A nanobody on the protein component of ribonuclease P

Target, ribonuclease P protein component from Bacteroidota (possibly one domain of it): MINSQTLGRTERLKSRKLIEQVFREGKSITAFPLRLTYARSAVAMSPLQAGFTASSKNFKKATDRNRIKRLLREAYRKQKHQLQSLAPEPEGPIVLFIIYTDKELPTFTLVEEKMKQLIDKLLNQLTINP
Starting design, a nanobody of 122 residues: QVQLVESGGGLVQAGASLRLSCAASGSLSDNIGSYMGWYRQAPGKQRELVAAILIASGYTNYADSVKGRFTISRDRAKNMVYLQMNSLKPEDTAVYYCNFFEYKDDSFEESWGQGTQVTVSS

Modelled complex:
Amino acid sequence: MINSQTLGRTERLKSRKLIEQVFREGKSITAFPLRLTYARSAVAMSPLQAGFTASSKNFKKATDRNRIKRLLREAYRKQKHQLQSLAPEPEGPIVLFIIYTDKELPTFTLVEEKMKQLIDKLLNQLTINP
Amino acid sequence: QVQLVESGGGLVQAGASLRLSCAASGSLSDNIGSYMGWYRQAPGKQRELVAAILIASGYTNYADSVKGRFTISRDRAKNMVYLQMNSLKPEDTAVYYCNFFEYKDDSFEESWGQGTQVTVSS
């Protein structure tokens, strides 16, 4: 049972094969400074999986990168219910990867606002091209 | 630290072809998930992925708007990536950026060229 406001282990994208598939086959959506890449994957074990990362070039300190990843995860966790309402379609599970591309440490307010824009764009894309 | 230099942009008429080149200097990792690719940015729009080629596997990925018209390829010996653009349309007008992306150790690194202008007149 998955709590609608938690981000469980099965909802986190950690498989190297799935990550490589997202980069190989995925479509990209931008709401600067966030970038989202997503793909449908028949081999994913959960209807919706998400990964989060930060630039090692832009942020040399691991603590800064971990903070960025935490902000991304928290913003996603609070808003993912909109994507969950699309329940698995015949086309298969959705895997997505969200990255932060700016050089400045973000505020949560910025991340939350842009996460909403990304999710809105993704929902629109899935409606047009399921 | 990878440095990327694009060339081959220009002004062409609709229906024409162009070939963009990207020279990479420095060490390119061939980790799973590393790719080179092309993004483009039209005035007033956000930068969008056009085409990518995975370094290790050679798999290619294209934006829907360019499938069947554009082909990405790589010359590993010369450390070059190319974008063959056929049947060009005015909506392909943009600054085209070469990109290198590497996902490693739960982080990413990304390098960009300075961009080359492609203008397609009707």

Ribonuclease P trims the leader from precursor tRNA, and this protein is the partner of its RNA. Every structure and outcome below was computed rather than measured, so experiments could tell a different story. Residues are numbered sequentially along each chain.

The site on the target combined a helix carrying I19, E20, F23 and R24, a strand running through K27 and T30, and a region around T53 to K57 lying near I99. It was rich in positive charge (R24, K27, R35, K57, R65, K69), with nonpolar patches between. In the starting design, the binder's CDR3 did most of the work. Its F108 lay against T53, A54, S55 and I99, its Y103 against I19, F23, T53 and F97, and its F101 against F23. Its D106 and E110 formed salt bridges with K69 and R35. CDR1 reached E20 through I32, while CDR2 met R24 through L54, Y59 and N61.

The first candidate carried I32->Y/F108->E. It underperformed the starting design in silico by a wide margin, and the start remained the current lead. In the lead, F108 in CDR3 sat among T53, A54, S55 and I99, while I32 in CDR1 touched E20. The model could not place the candidate with confidence, so its new contacts are unknown. A likely factor is that glutamate brought a negative charge to a largely nonpolar contact, though the mutations were not separated.

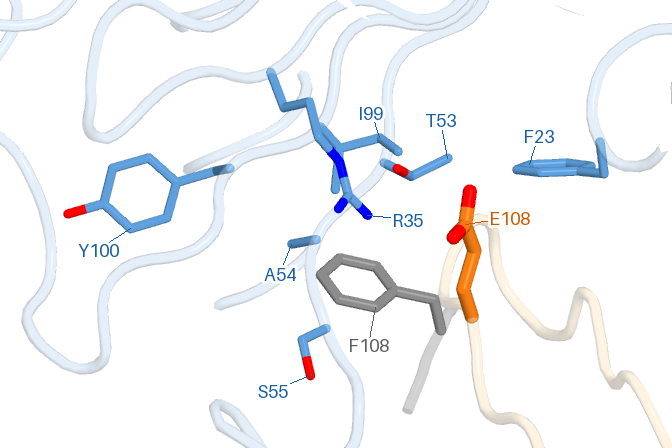
Binder mutation F108->E, with the old side chain in gray, the new one in orange and target residues including T53, A54, S55 and I99 in blue. These views use one predicted model apiece and draw its polar contacts as dashes; the text follows the consensus of the predictions, so the two can differ.

The second candidate combined Y103->L/F108->L, both in CDR3. It too fell far short of the current lead in silico, which stayed the starting design. Y103 had rested on the target's I19, F23, T53 and F97, and F108 on its neighboring patch. No reliable pose emerged. Leucine is nonpolar but not aromatic, so losing two rings at once may have cost the interface much of its contact surface.

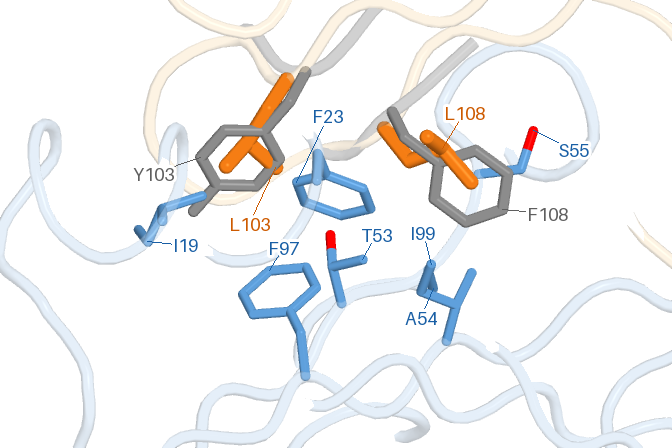
Binder mutations Y103->L and F108->L near target residues I19, F23, T53, F97 and I99.

Next came N61->D/D106->W. This candidate greatly underperformed the unchanged lead in silico. In CDR2, the side chain of N61 had hydrogen-bonded to the backbone of the target's R24 and G26. In CDR3, D106 had formed a salt bridge with K69, and its backbone had bonded to T53 and K69. The model gave no dependable placement for the pair. Tryptophan cannot replace aspartate's negative charge opposite K69, which probably contributed; the share owed to N61->D is unclear.

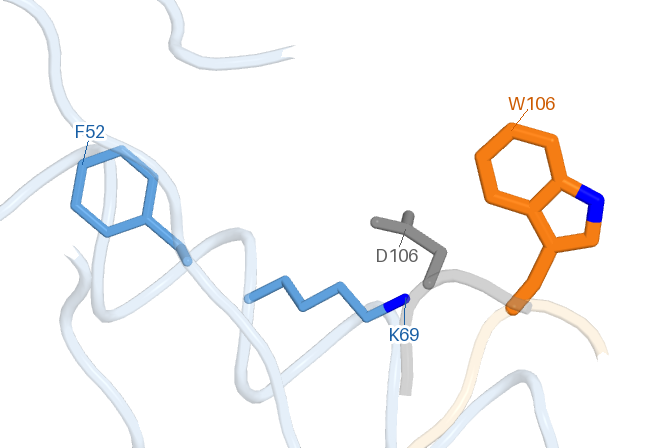
Binder mutation D106->W, laid onto the pose of the earlier design, with target residues F52 and K69.

The fourth candidate, Y103->S/E110->Q, changed two CDR3 positions and was again far behind the current lead in silico, so the start was kept. E110 had paired with the target's R35 through a salt bridge, while its backbone bonded to K57. Y103 had supplied its broad aromatic contact. The new arrangement could not be resolved confidently. Glutamine is close to glutamate in size but has no charge, so the loss of the ionic pair with R35 is a plausible reason.

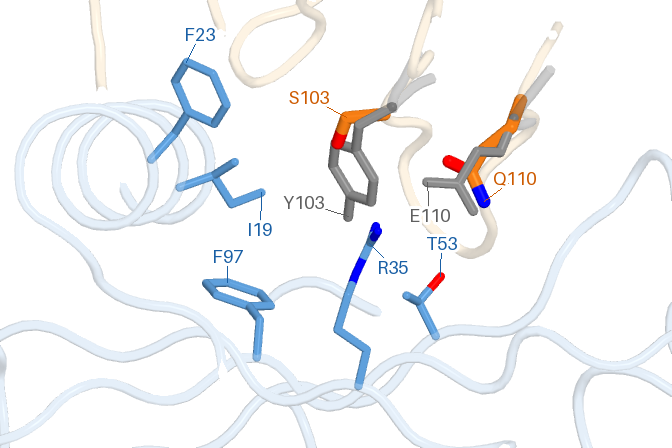
Binder mutations Y103->S and E110->Q near target residues I19, F23, R35, T53 and F97.

F101->I/F108->I followed, also in CDR3. The candidate underperformed in silico by a large margin, leaving the lead as it was. F101 had contacted the target's F23, and F108 had filled its place beside T53, A54, S55 and I99. Again the model offered no trustworthy pose. Isoleucine keeps the nonpolar character but not the aromatic ring, which suggests that greasiness alone was not enough at these two positions taken together.

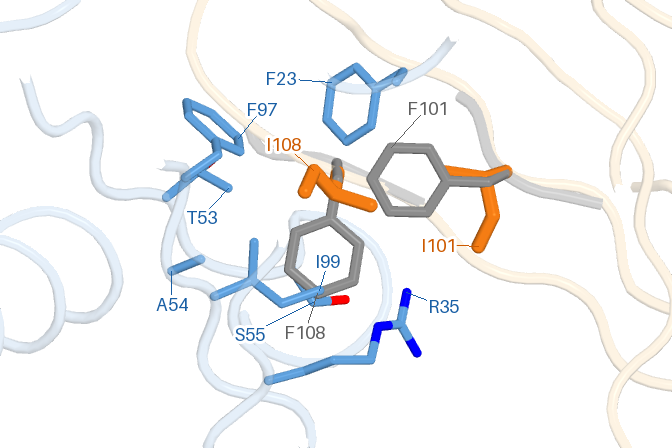
Binder mutations F101->I and F108->I, laid onto the pose of the earlier design, with target residues F23, T53, A54, S55 and I99.

The sixth candidate moved to CDR2 with S57->T/Y59->N. It underperformed the current lead in silico, clearly though less severely than those before it, and was not carried forward. S57 had no steady contact with the target, and T57 gained only a marginal one with E20. Position 59 still touched R24 after the change. Elsewhere, the framework residue Q46 lost its contact with T30. Asparagine is smaller than tyrosine and not aromatic, so a thinner contact with R24 may be part of the reason.

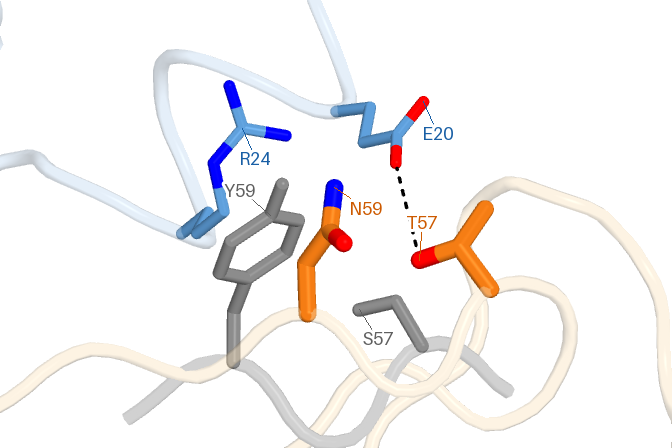
Binder mutations S57->T and Y59->N near target residues E20 and R24.

Y35->V/F108->W came next, and it trailed the lead by a wide margin in silico; the starting design stayed in place. Y35, in CDR1, had made only slight contact with the target's F23 and R35, whereas F108 was central to its patch. The candidate's contacts could not be modelled confidently. Tryptophan is aromatic but larger than phenylalanine, so crowding beside T53, A54, S55 and I99 is possible, though Y35->V may also have mattered.

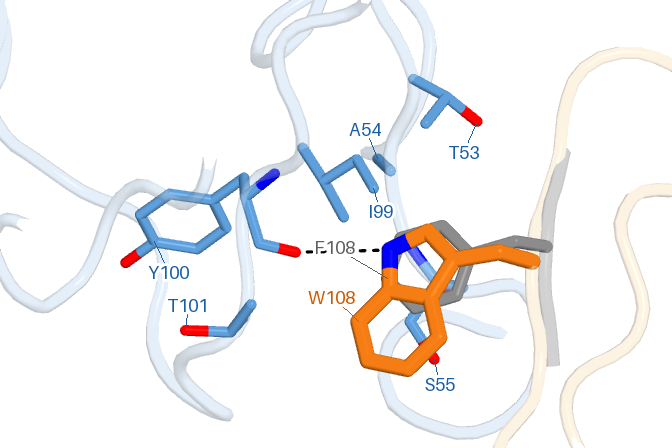
Binder mutation F108->W near target residues T53, A54, S55, I99 and Y100.

The eighth candidate, S107->T/E110->Y, also greatly underperformed the current lead in silico and was set aside. Both residues lie in CDR3, where S107 had hydrogen-bonded to the target's R65 and E110 had held its salt bridge with R35. No firm pose was predicted. As with glutamine earlier, tyrosine at position 110 removed the negative charge facing R35, a reasonable explanation that the pairing with S107->T leaves unproven.

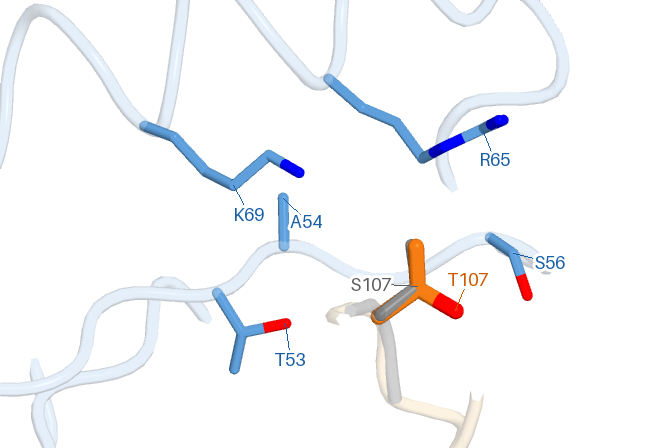
Binder mutation S107->T near target residues T53, A54, S56, R65 and K69.

Y103->A/S107->T then performed about the same as the lead in silico, and the starting design was retained. A103 lost the steady contacts of Y103 with I19, F23, T53 and F97. T107 exchanged the bond to R65 for hydrogen bonds to T53 and to the backbone of A54 and S56. Y35 now rested on F23, and D105 formed a salt bridge with R16, while F108 lost its backbone pairing with A54. The gains may have offset the losses. The result also shows that neither A103 nor T107 was ruinous in this combination.

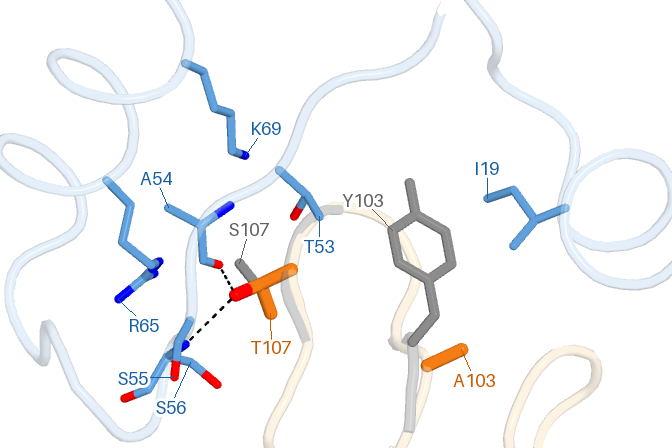
Binder mutations Y103->A and S107->T near target residues I19, T53, A54, S56 and R65.

The tenth candidate, Y35->I/F101->L, underperformed in silico by a wide margin, so the lead did not change. Y35 had only grazed F23 and R35, and F101 had lain against F23. The model did not settle on a pose. Both mutations replaced an aromatic side chain with an aliphatic one close to the target's own aromatic F23, a shared loss that may explain the drop without saying which mattered more.

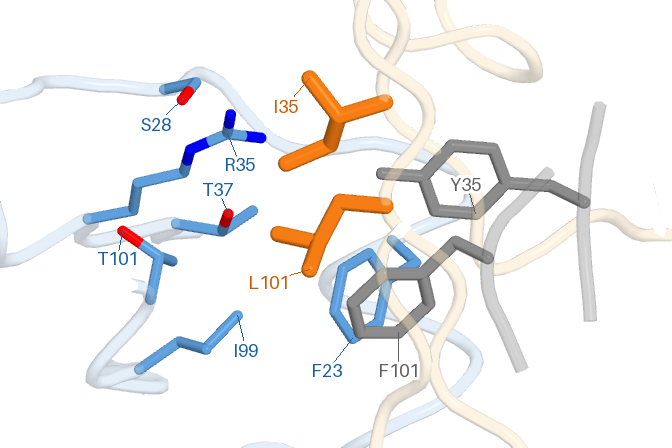
Binder mutations Y35->I and F101->L near target residues F23, S28, R35 and I99.

With L54->F/S107->D, the candidate was far weaker than the current lead in silico, and the start was kept once more. L54 in CDR2 had touched the target's R24, and S107 had bonded to R65. No confident placement was available. The contacts do not explain this result: an aspartate near R65 might have been expected to help on charge alone, and phenylalanine is still nonpolar.

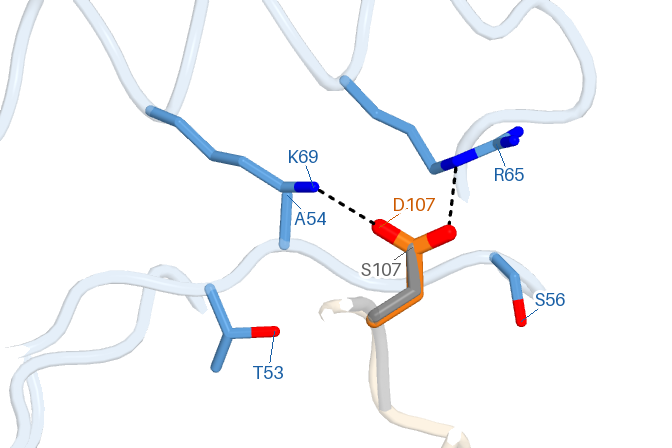
Binder mutation S107->D near target residues T53, A54, S56, R65 and K69.

Y59->H/F108->Y outperformed the lead in silico and became the new current lead. H59 in CDR2 kept the contact with R24. In CDR3, Y108 preserved the contacts with T53, A54, S55 and I99 and the backbone pairing with A54 and S56, and its side chain gained a hydrogen bond to the backbone of Y100. Tyrosine keeps phenylalanine's ring and adds a polar hydroxyl, which probably helped, although the two mutations were not tested apart.

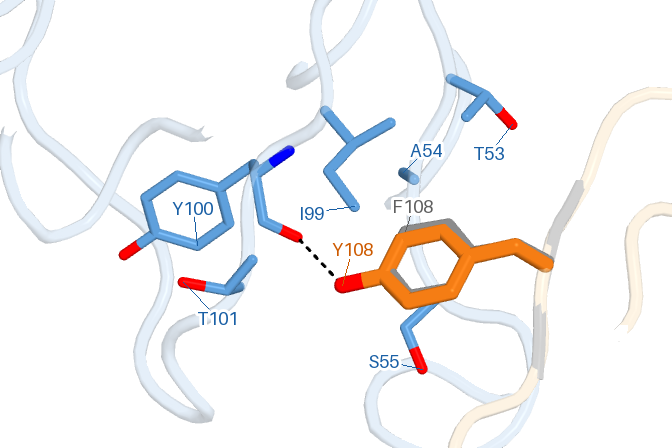
Binder mutation F108->Y near target residues T53, A54, S55, I99 and Y100.

On that background, I32->R/G33->I in CDR1 outperformed the current lead in silico and replaced it. R32 kept the contact with E20 that I32 had made and added a salt bridge to it. G33 had scarcely met F23, whereas I33 lay against I19, E20 and F23. H59 also gained a side-chain hydrogen bond to the backbone of R24. Opposite charge at position 32 and added nonpolar bulk at 33 both fit the improvement, but their shares are unknown.

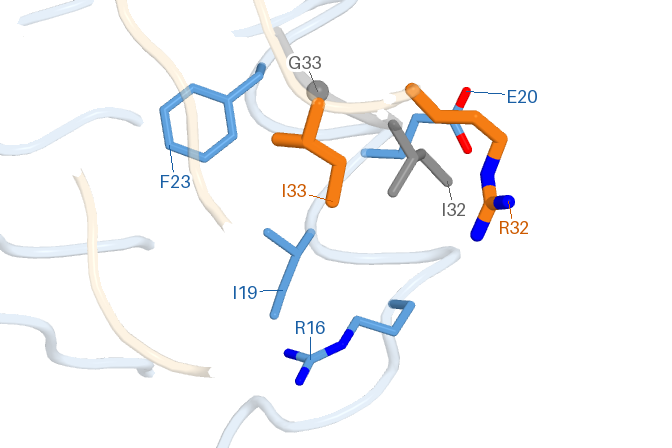
Binder mutations I32->R and G33->I near target residues R16, I19, E20 and F23.

R32->T/E110->H was built on this improved lead and underperformed it by a wide margin in silico, so R32 and E110 were kept. R32 had paired with E20, and E110 with R35. The model returned no confident pose. Threonine is uncharged, and histidine lacks glutamate's negative charge, so both ionic pairs were probably lost together.

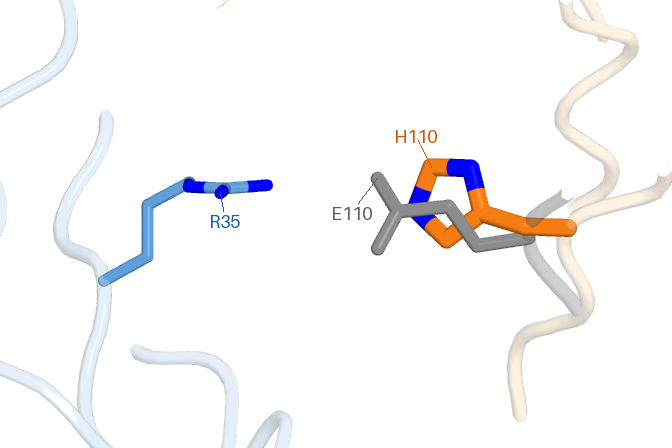
Binder mutation E110->H near target residue R35.

F101->Y/S107->G, both in CDR3, likewise fell far below the current lead in silico, and the lead stood. F101 had contacted F23, while S107 had touched S56 and bonded to R65. The pose was again unresolved. Glycine has no side chain with which to keep the bond to R65, one possible reason; tyrosine at 101 stayed aromatic, so its effect is harder to read.

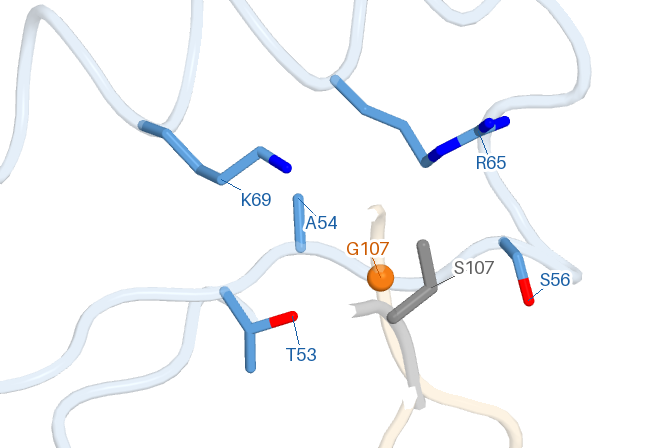
Binder mutation S107->G near target residues T53, A54, S56, R65 and K69.

The best design overall was therefore the starting nanobody with I32->R, G33->I, Y59->H and F108->Y. It outperformed the start by a wide margin in silico, with moderate confidence in its predicted interface.

Final design: QVQLVESGGGLVQAGASLRLSCAASGSLSDNRISYMGWYRQAPGKQRELVAAILIASGHTNYADSVKGRFTISRDRAKNMVYLQMNSLKPEDTAVYYCNFFEYKDDSYEESWGQGTQVTVSS

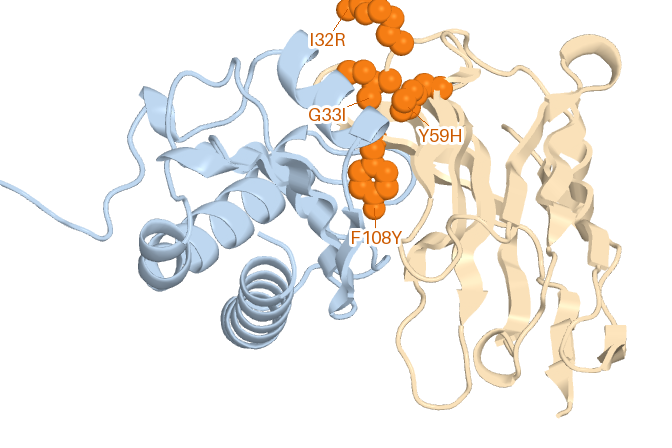
The whole final complex, with the target in pale blue, the binder in pale orange and the side chains that differ from the start as orange spheres.

The predictions favor a binder that meets this target with CDR3 at the center and CDR1 and CDR2 along the helix. Position 108 carries much of the interface and seems to want an aromatic ring of moderate size, best with a hydroxyl: tyrosine did well, whereas glutamate, leucine, isoleucine and tryptophan all appeared in far weaker candidates. Position 110 appears to need a negative charge facing R35, since glutamine, tyrosine and histidine each coincided with a large drop. An acidic residue at 106 is the safer choice near K69, on the evidence of one paired trial.

In CDR1, an arginine at 32 suits E20, and a nonpolar side chain at 33 suits I19 and F23. In CDR2, histidine at 59 is favored beside R24. Phenylalanine is best kept at 101, where isoleucine, leucine and tyrosine all accompanied large losses. Serine is the safe choice at 107, though threonine was tolerated once, and Y103 may be less critical than its many contacts suggest. What to avoid, then, is removing charges that face R35 or E20, and placing charged, aliphatic or oversized side chains at 108. Because every candidate changed two positions, these lessons remain predictions about likely contributors, not proven effects of single residues.